# Side-chain changes in a minibinder against an archaeal flavoprotein domain

## The starting design

The starting design was a 79-residue minibinder directed against a flavoprotein domain-containing protein from a Euryarchaeota archaeon. All structures and binding effects described here were predicted by computation, and none was measured in a laboratory.

Target sequence, possibly a single domain of the protein: MPEAVVAITGASGAQYGVRLVDELLGAGWQVSLIITSAGAINLDLECGITPHDIGERDGVTLEDNNNLAARSASGSARFDAYVVCPASGTTVGKIAAGISDNLATRSALGGVEGETQAHCSP

Starting binder sequence: MFNRFRITLRPRKNDERARKALEKPIRELEEIDPDDLDEEEIVDKAAKVIREMMERAPELRGRILIFFGSDGRIVIYIN

Helix 2 of the binder lay along target residues Tyr16, Arg19, Glu23, Ala27 and Trp29, with Glu40 and Asp44 forming salt bridges to that arginine. Binder strand 2 extended the target's β-sheet through backbone hydrogen bonds to Tyr82, Val84 and Ala87, while strand 3 rested near target Val112 and Glu113. Each variant was built on, and compared with, the best design so far, called the parent.

## Helix 2 and the target's helical face

The variant Ala47→Glu was classified as affinity-reducing in the prediction. Ala47, in helix 2, had rested against target Glu23, and with glutamate the complex could not be modelled reliably. A larger, negative side chain probably suited neither the space nor the neighbouring charge. The parent was kept.

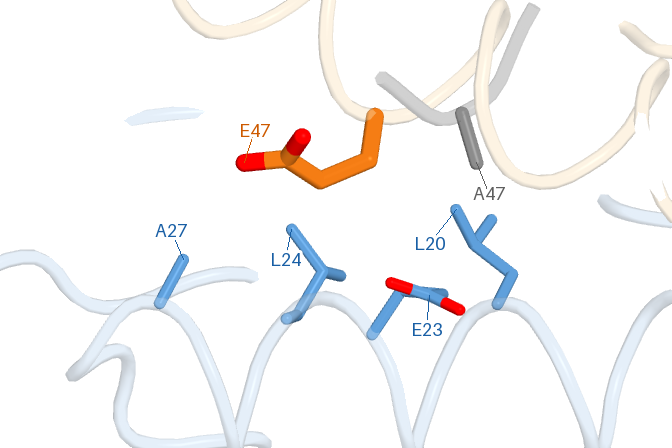
Ala47→Glu near target Leu20, Glu23, Leu24 and Ala27, with the old side chain gray, the new one orange and target residues blue. The close-ups each come from a single predicted structure, whose polar contacts are dashed; the text counts only contacts that most of the models share.

For this binder, Val43→Met was predicted to help binding greatly. Valine had touched only target Tyr16, whereas methionine also reached Gln15. The pose shifted, bringing binder Ala47 against target Arg19 and binder Lys48 and Arg51 against target Glu23, although some contacts were lost, including the hydrogen bond from binder Glu39 to target Tyr16. The longer, flexible side chain may have seated the helix better. This variant became the parent.

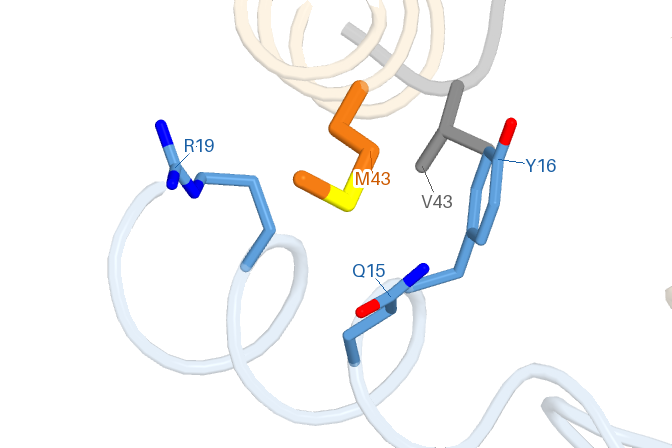
Val43→Met beside target Gln15, Tyr16 and Arg19.

With Met43→Val, Glu55→Lys and Arg61→Tyr, the binder was expected to grip the target far worse. No dependable pose emerged. In the parent, Glu55 had hydrogen-bonded to target Trp29, and Arg61 had formed a salt bridge with target Asp80. Giving up methionine probably contributed, given the previous variant, but the other changes may also have mattered. All were discarded.

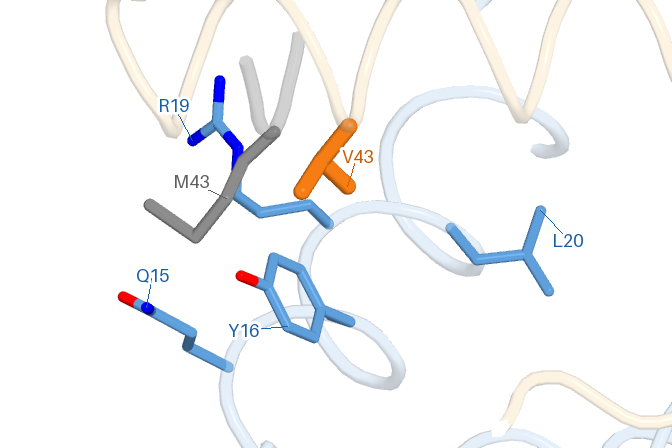
Met43→Val among target Gln15, Tyr16, Arg19 and Leu20.

## Strand 2 and the ends of helix 2

Introducing Phe68→Ala into strand 2 increased the binder's predicted affinity. Alanine preserved the contacts with target Tyr16 and Cys85 and the backbone bonds to Val84 and Ala87. Elsewhere, binder Met43 gained contact with target Arg19, and binder Leu65 with target Val112. The rigid ring may have fitted this spot poorly. The change was carried forward.

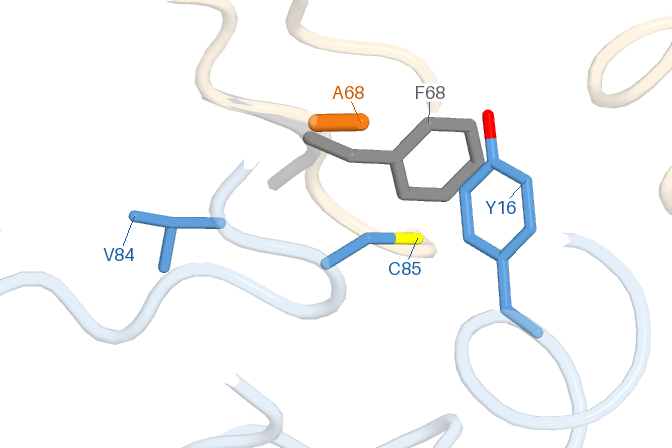
Phe68→Ala beside target Tyr16, Val84 and Cys85.

The combination of Met1→Pro, Arg12→Pro and Pro58→Arg was classed as affinity-enhancing by the computation. Neither new proline held a steady target contact. Arg58, in helix 2, reached target Pro2 and formed a salt bridge with Asp80, where the old proline had made no lasting contact. Meanwhile binder Arg61 and Gly62 lost their bonds to that aspartate. No single change could be credited, and all three entered the parent.

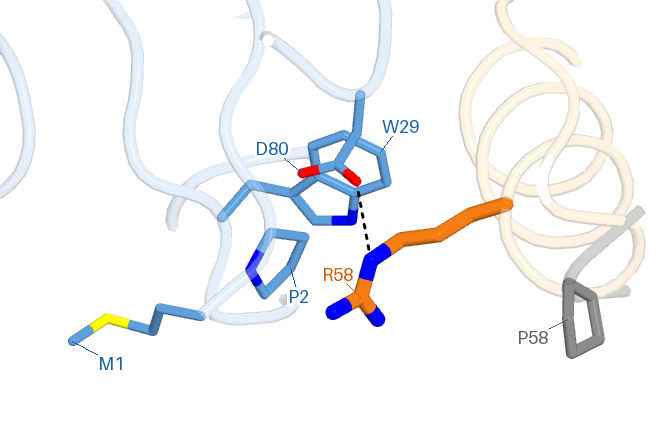
Pro58→Arg near target Met1, Pro2, Trp29 and Asp80, with the old binder superposed on the new pose.

For this binder, Arg58→Ile was predicted to be binding-neutral. Isoleucine gave up the salt bridge and the contact with target Pro2, but lay against Trp29 and Asp80. The charge pair therefore seemed dispensable, perhaps because nonpolar contact compensated. The parent retained arginine.

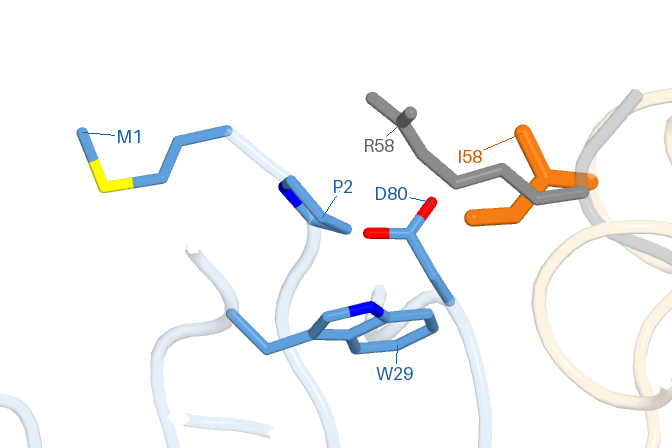
Arg58→Ile near target Met1, Pro2, Trp29 and Asp80.

With Asp38→Thr and Glu40→Asp, the modelled grip on the target was about the same. Binder loop position 38 made no persistent contact in either form, and the shorter Asp40 still paired with target Arg19, suggesting that either acid could serve. Neither change was adopted.

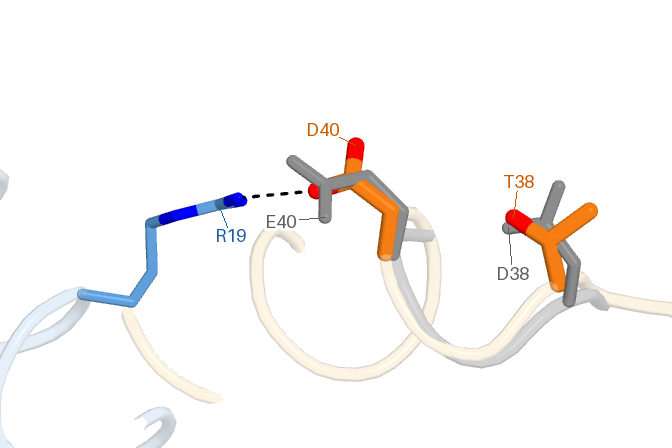
Glu40→Asp and Asp38→Thr, shown with target Arg19.

Introducing Phe2→Pro and Ala68→Leu increased the computed affinity. Binder position 2 had no steady target contact before or after. Leu68, like alanine, touched target Cys85 and kept the backbone pairing. New hydrogen bonds joined binder Arg4 to target Tyr16, and binder Asn79 to the backbone of target Val112. The local contacts did not explain the gain, but leucine's acceptance suggested that position 68 need not be small. Both changes were kept.

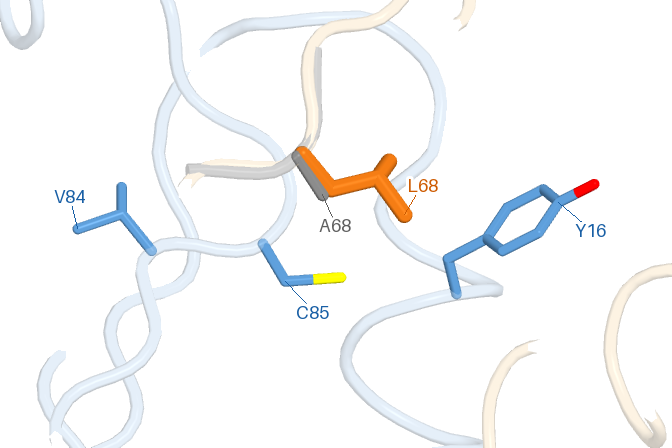
Ala68→Leu beside target Tyr16, Val84 and Cys85.

The variant Gly62→Arg fell into the affinity-neutral class in the model. In the binder loop preceding strand 2, arginine only grazed target Asp80, as glycine had, and formed no salt bridge. The parent stood.

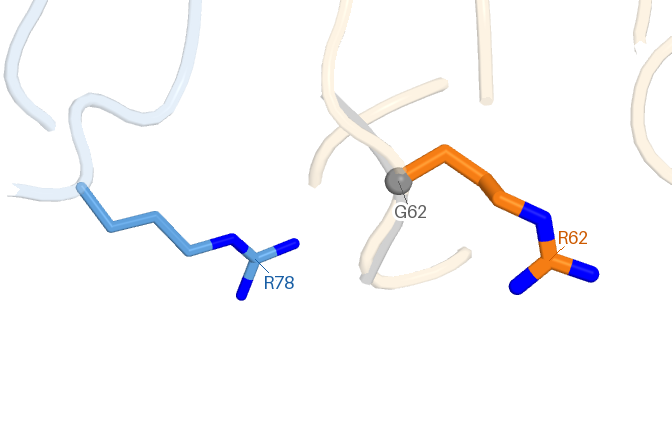
Gly62→Arg, shown with target Arg78.

## The helix and sheet contacts

For this binder, Ile42→Val, Lys48→Arg and Gly62→Arg together were predicted to be binding-neutral. Val42 still touched target Tyr16, and position 62 remained marginal. Arg48 lay against target Glu23 without lysine's salt bridge. Binder Met43 gained contact with target Arg19, while binder Arg4 lost its bond to target Tyr16. These conservative helix substitutions appeared tolerable, but the set was not retained.

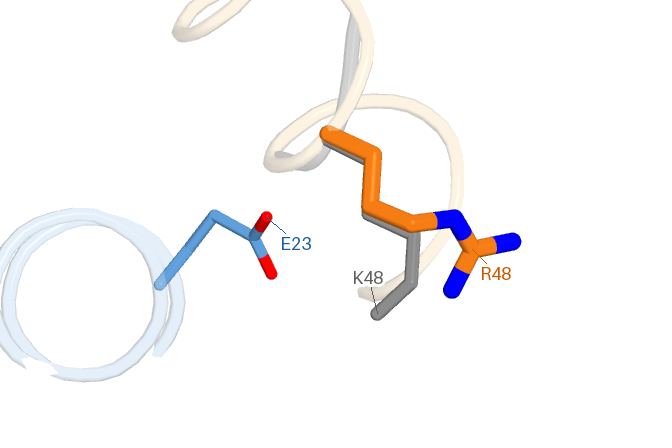
Lys48→Arg beside target Glu23.

With Arg51→Gln, the binder was predicted to grip the target worse. Glutamine maintained contact with target Glu23, Leu24 and Ala27 but could not form the salt bridge to Glu23, and binder Asn79 lost its bond to the target Val112 backbone. The positive charge thus seemed to contribute beyond simple packing. Arginine stayed.

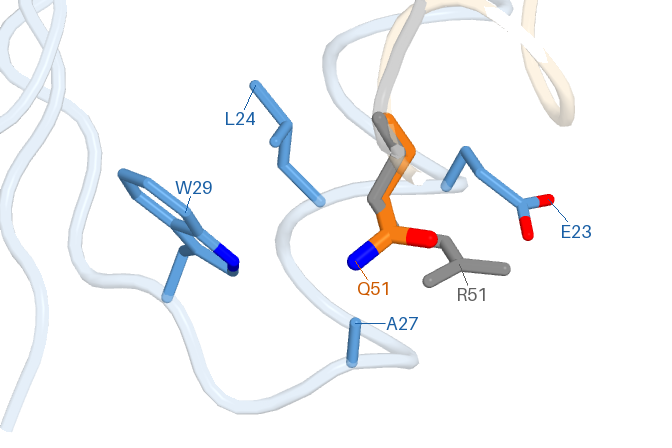
Arg51→Gln among target Glu23, Leu24, Ala27 and Trp29.

Introducing Gly69→Glu into strand 2 left the predicted affinity essentially unchanged. Glycine had only brushed target Ala87, whereas glutamate rested on Val92. Around target Tyr16, binder Pro2 gained contact while Arg4 and Glu39 lost hydrogen bonds, so gains and losses may have cancelled. The parent was unaltered.

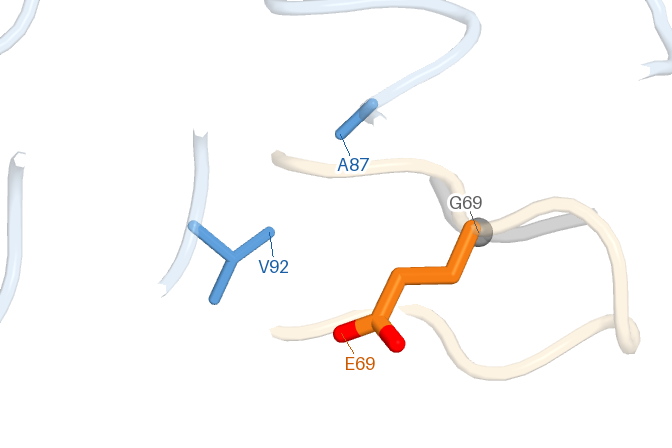
Gly69→Glu near target Ala87 and Val92.

The variant combining Phe5→Ala, Met43→Lys and Arg51→Leu was classified as strongly affinity-reducing in the prediction. Ala5 lost phenylalanine's contact with target Tyr16, and binder Arg4 and Glu39 lost their bonds to the same residue. Lys43 hydrogen-bonded to target Gln15 but placed a positive charge beside Arg19. Leu51 touched target Ala27 and Trp29, abandoning Leu24 and the Glu23 salt bridge. Each was a plausible cost, though their shares could not be separated, and none was kept.

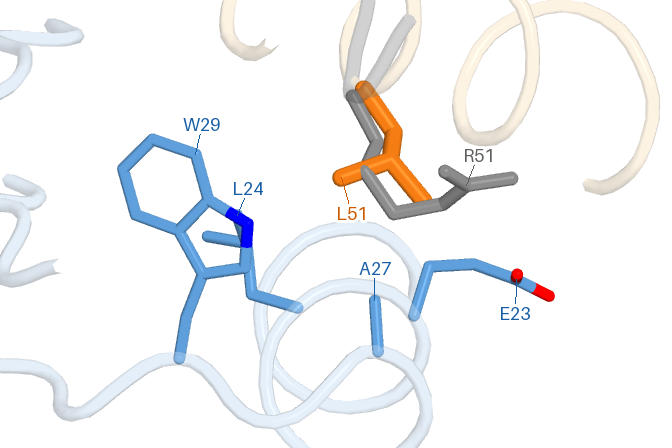
Arg51→Leu among target Glu23, Leu24, Ala27 and Trp29.

For this binder, Ile50→Phe, Phe67→Ile and Gly69→Glu were together predicted to help binding. Phe50, in helix 2, touched target Leu20 as isoleucine had. Ile67, a β-branched residue well suited to strands, kept contact with target Val84 and Ile95 but not Ala87, and Glu69 again reached Val92. Binder Arg63 gained contact with target Tyr82, while Glu39 and Leu65 lost theirs with target Tyr16 and Val112, respectively. Since Glu69 alone had been neutral, the gain probably required at least one of the hydrophobic substitutions. This variant became the parent.

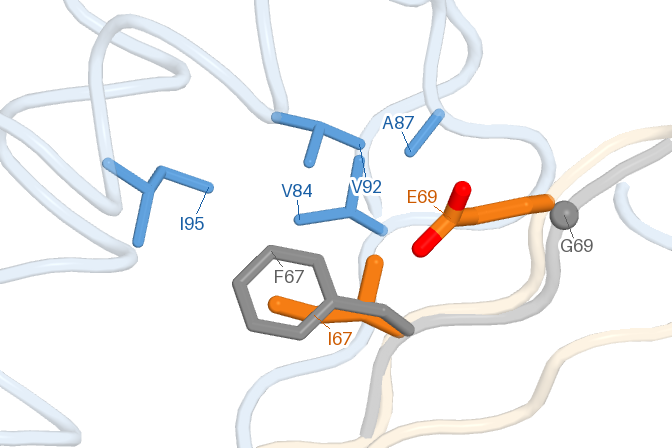
Phe67→Ile and Gly69→Glu near target Val84, Ala87, Val92 and Ile95.

With Ser70→Ala, the binder was expected to grip the target about as well as before. Either side chain, just past strand 2, only skimmed target Ala11, Ser12 and Ala87, so the hydroxyl seemed unimportant. Binder Glu39 regained its bond to target Tyr16 without evident benefit. Serine was retained.

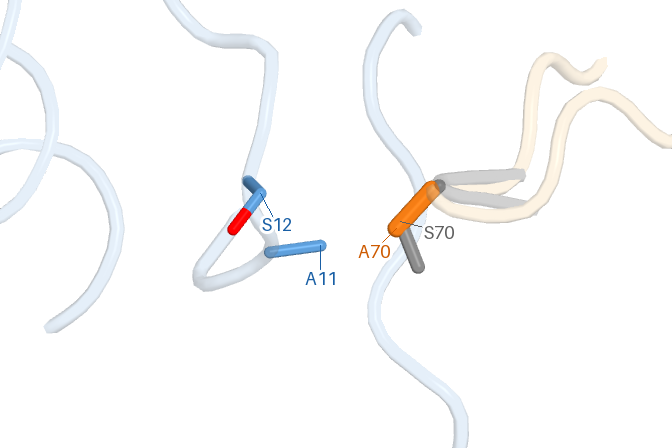
Ser70→Ala near target Ala11 and Ser12.

Introducing Ala47→Ser, Arg61→Lys and Ile64→Ser decreased the predicted affinity. Ser47 touched target Arg19 but no longer Glu23, and Lys61 lacked its predecessor's backbone bond to target Arg78. Ser64 kept the strand pairing with target Tyr82 but lost contact with Ala81. Nearby, binder Arg63 and Ile66 came away from target Tyr82 and Val83, respectively. Looser nonpolar packing was a possible cause, though no change was isolated. The parent was kept.

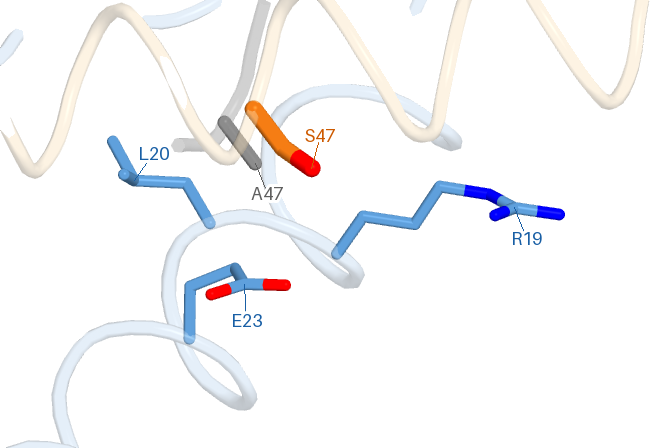
Ala47→Ser beside target Arg19, Leu20 and Glu23.

## What the target wants from a binder

The best design overall was the variant that added Ile50→Phe, Phe67→Ile and Gly69→Glu. It also carried Pro1, Pro2, Pro12, Met43, Arg58 and Leu68. It was predicted to bind far better than the starting design, with a confidently modelled interface.

Final binder sequence: PPNRFRITLRPPKNDERARKALEKPIRELEEIDPDDLDEEEIMDKAAKVFREMMERARELRGRILIILESDGRIVIYIN

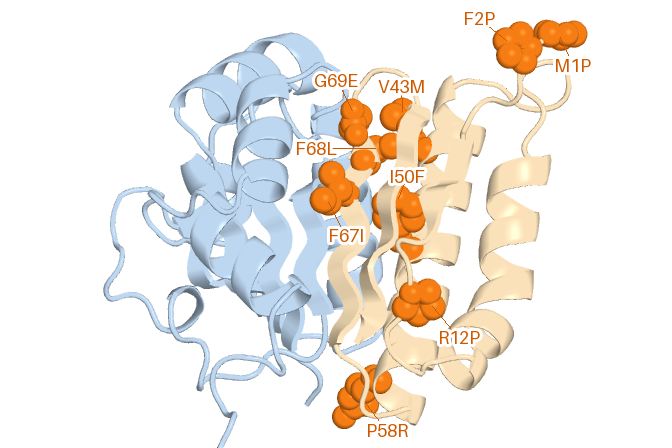
The whole final complex, with the target pale blue, the binder pale orange and side chains that differ from the start as orange spheres.

Along helix 2, the predictions favored methionine at binder position 43, against target Gln15, Tyr16 and Arg19, and a small alanine at 47. They also favored complementary charges: acids at 40 and 44 facing target Arg19, and arginine at 51 facing target Glu23. Binder Phe50 and Met54 covered the nonpolar surface around target Leu20, Leu24 and Trp29, while Phe5 and Ile42 lay against target Tyr16.

Along strand 2, the preferred designs paired their backbone with the target sheet and carried aliphatic side chains at 64 to 68, with alanine or leucine at 68 in place of phenylalanine. Binder positions 58, 62, 69 and 70 accepted the alternatives tried with little predicted effect.

The predictions argued against glutamate at 47 and against removing the charge at 51. Less firmly, because these changes came only in combinations, they disfavored lysine at 43, the loss of Phe5 and serine at 47 or 64.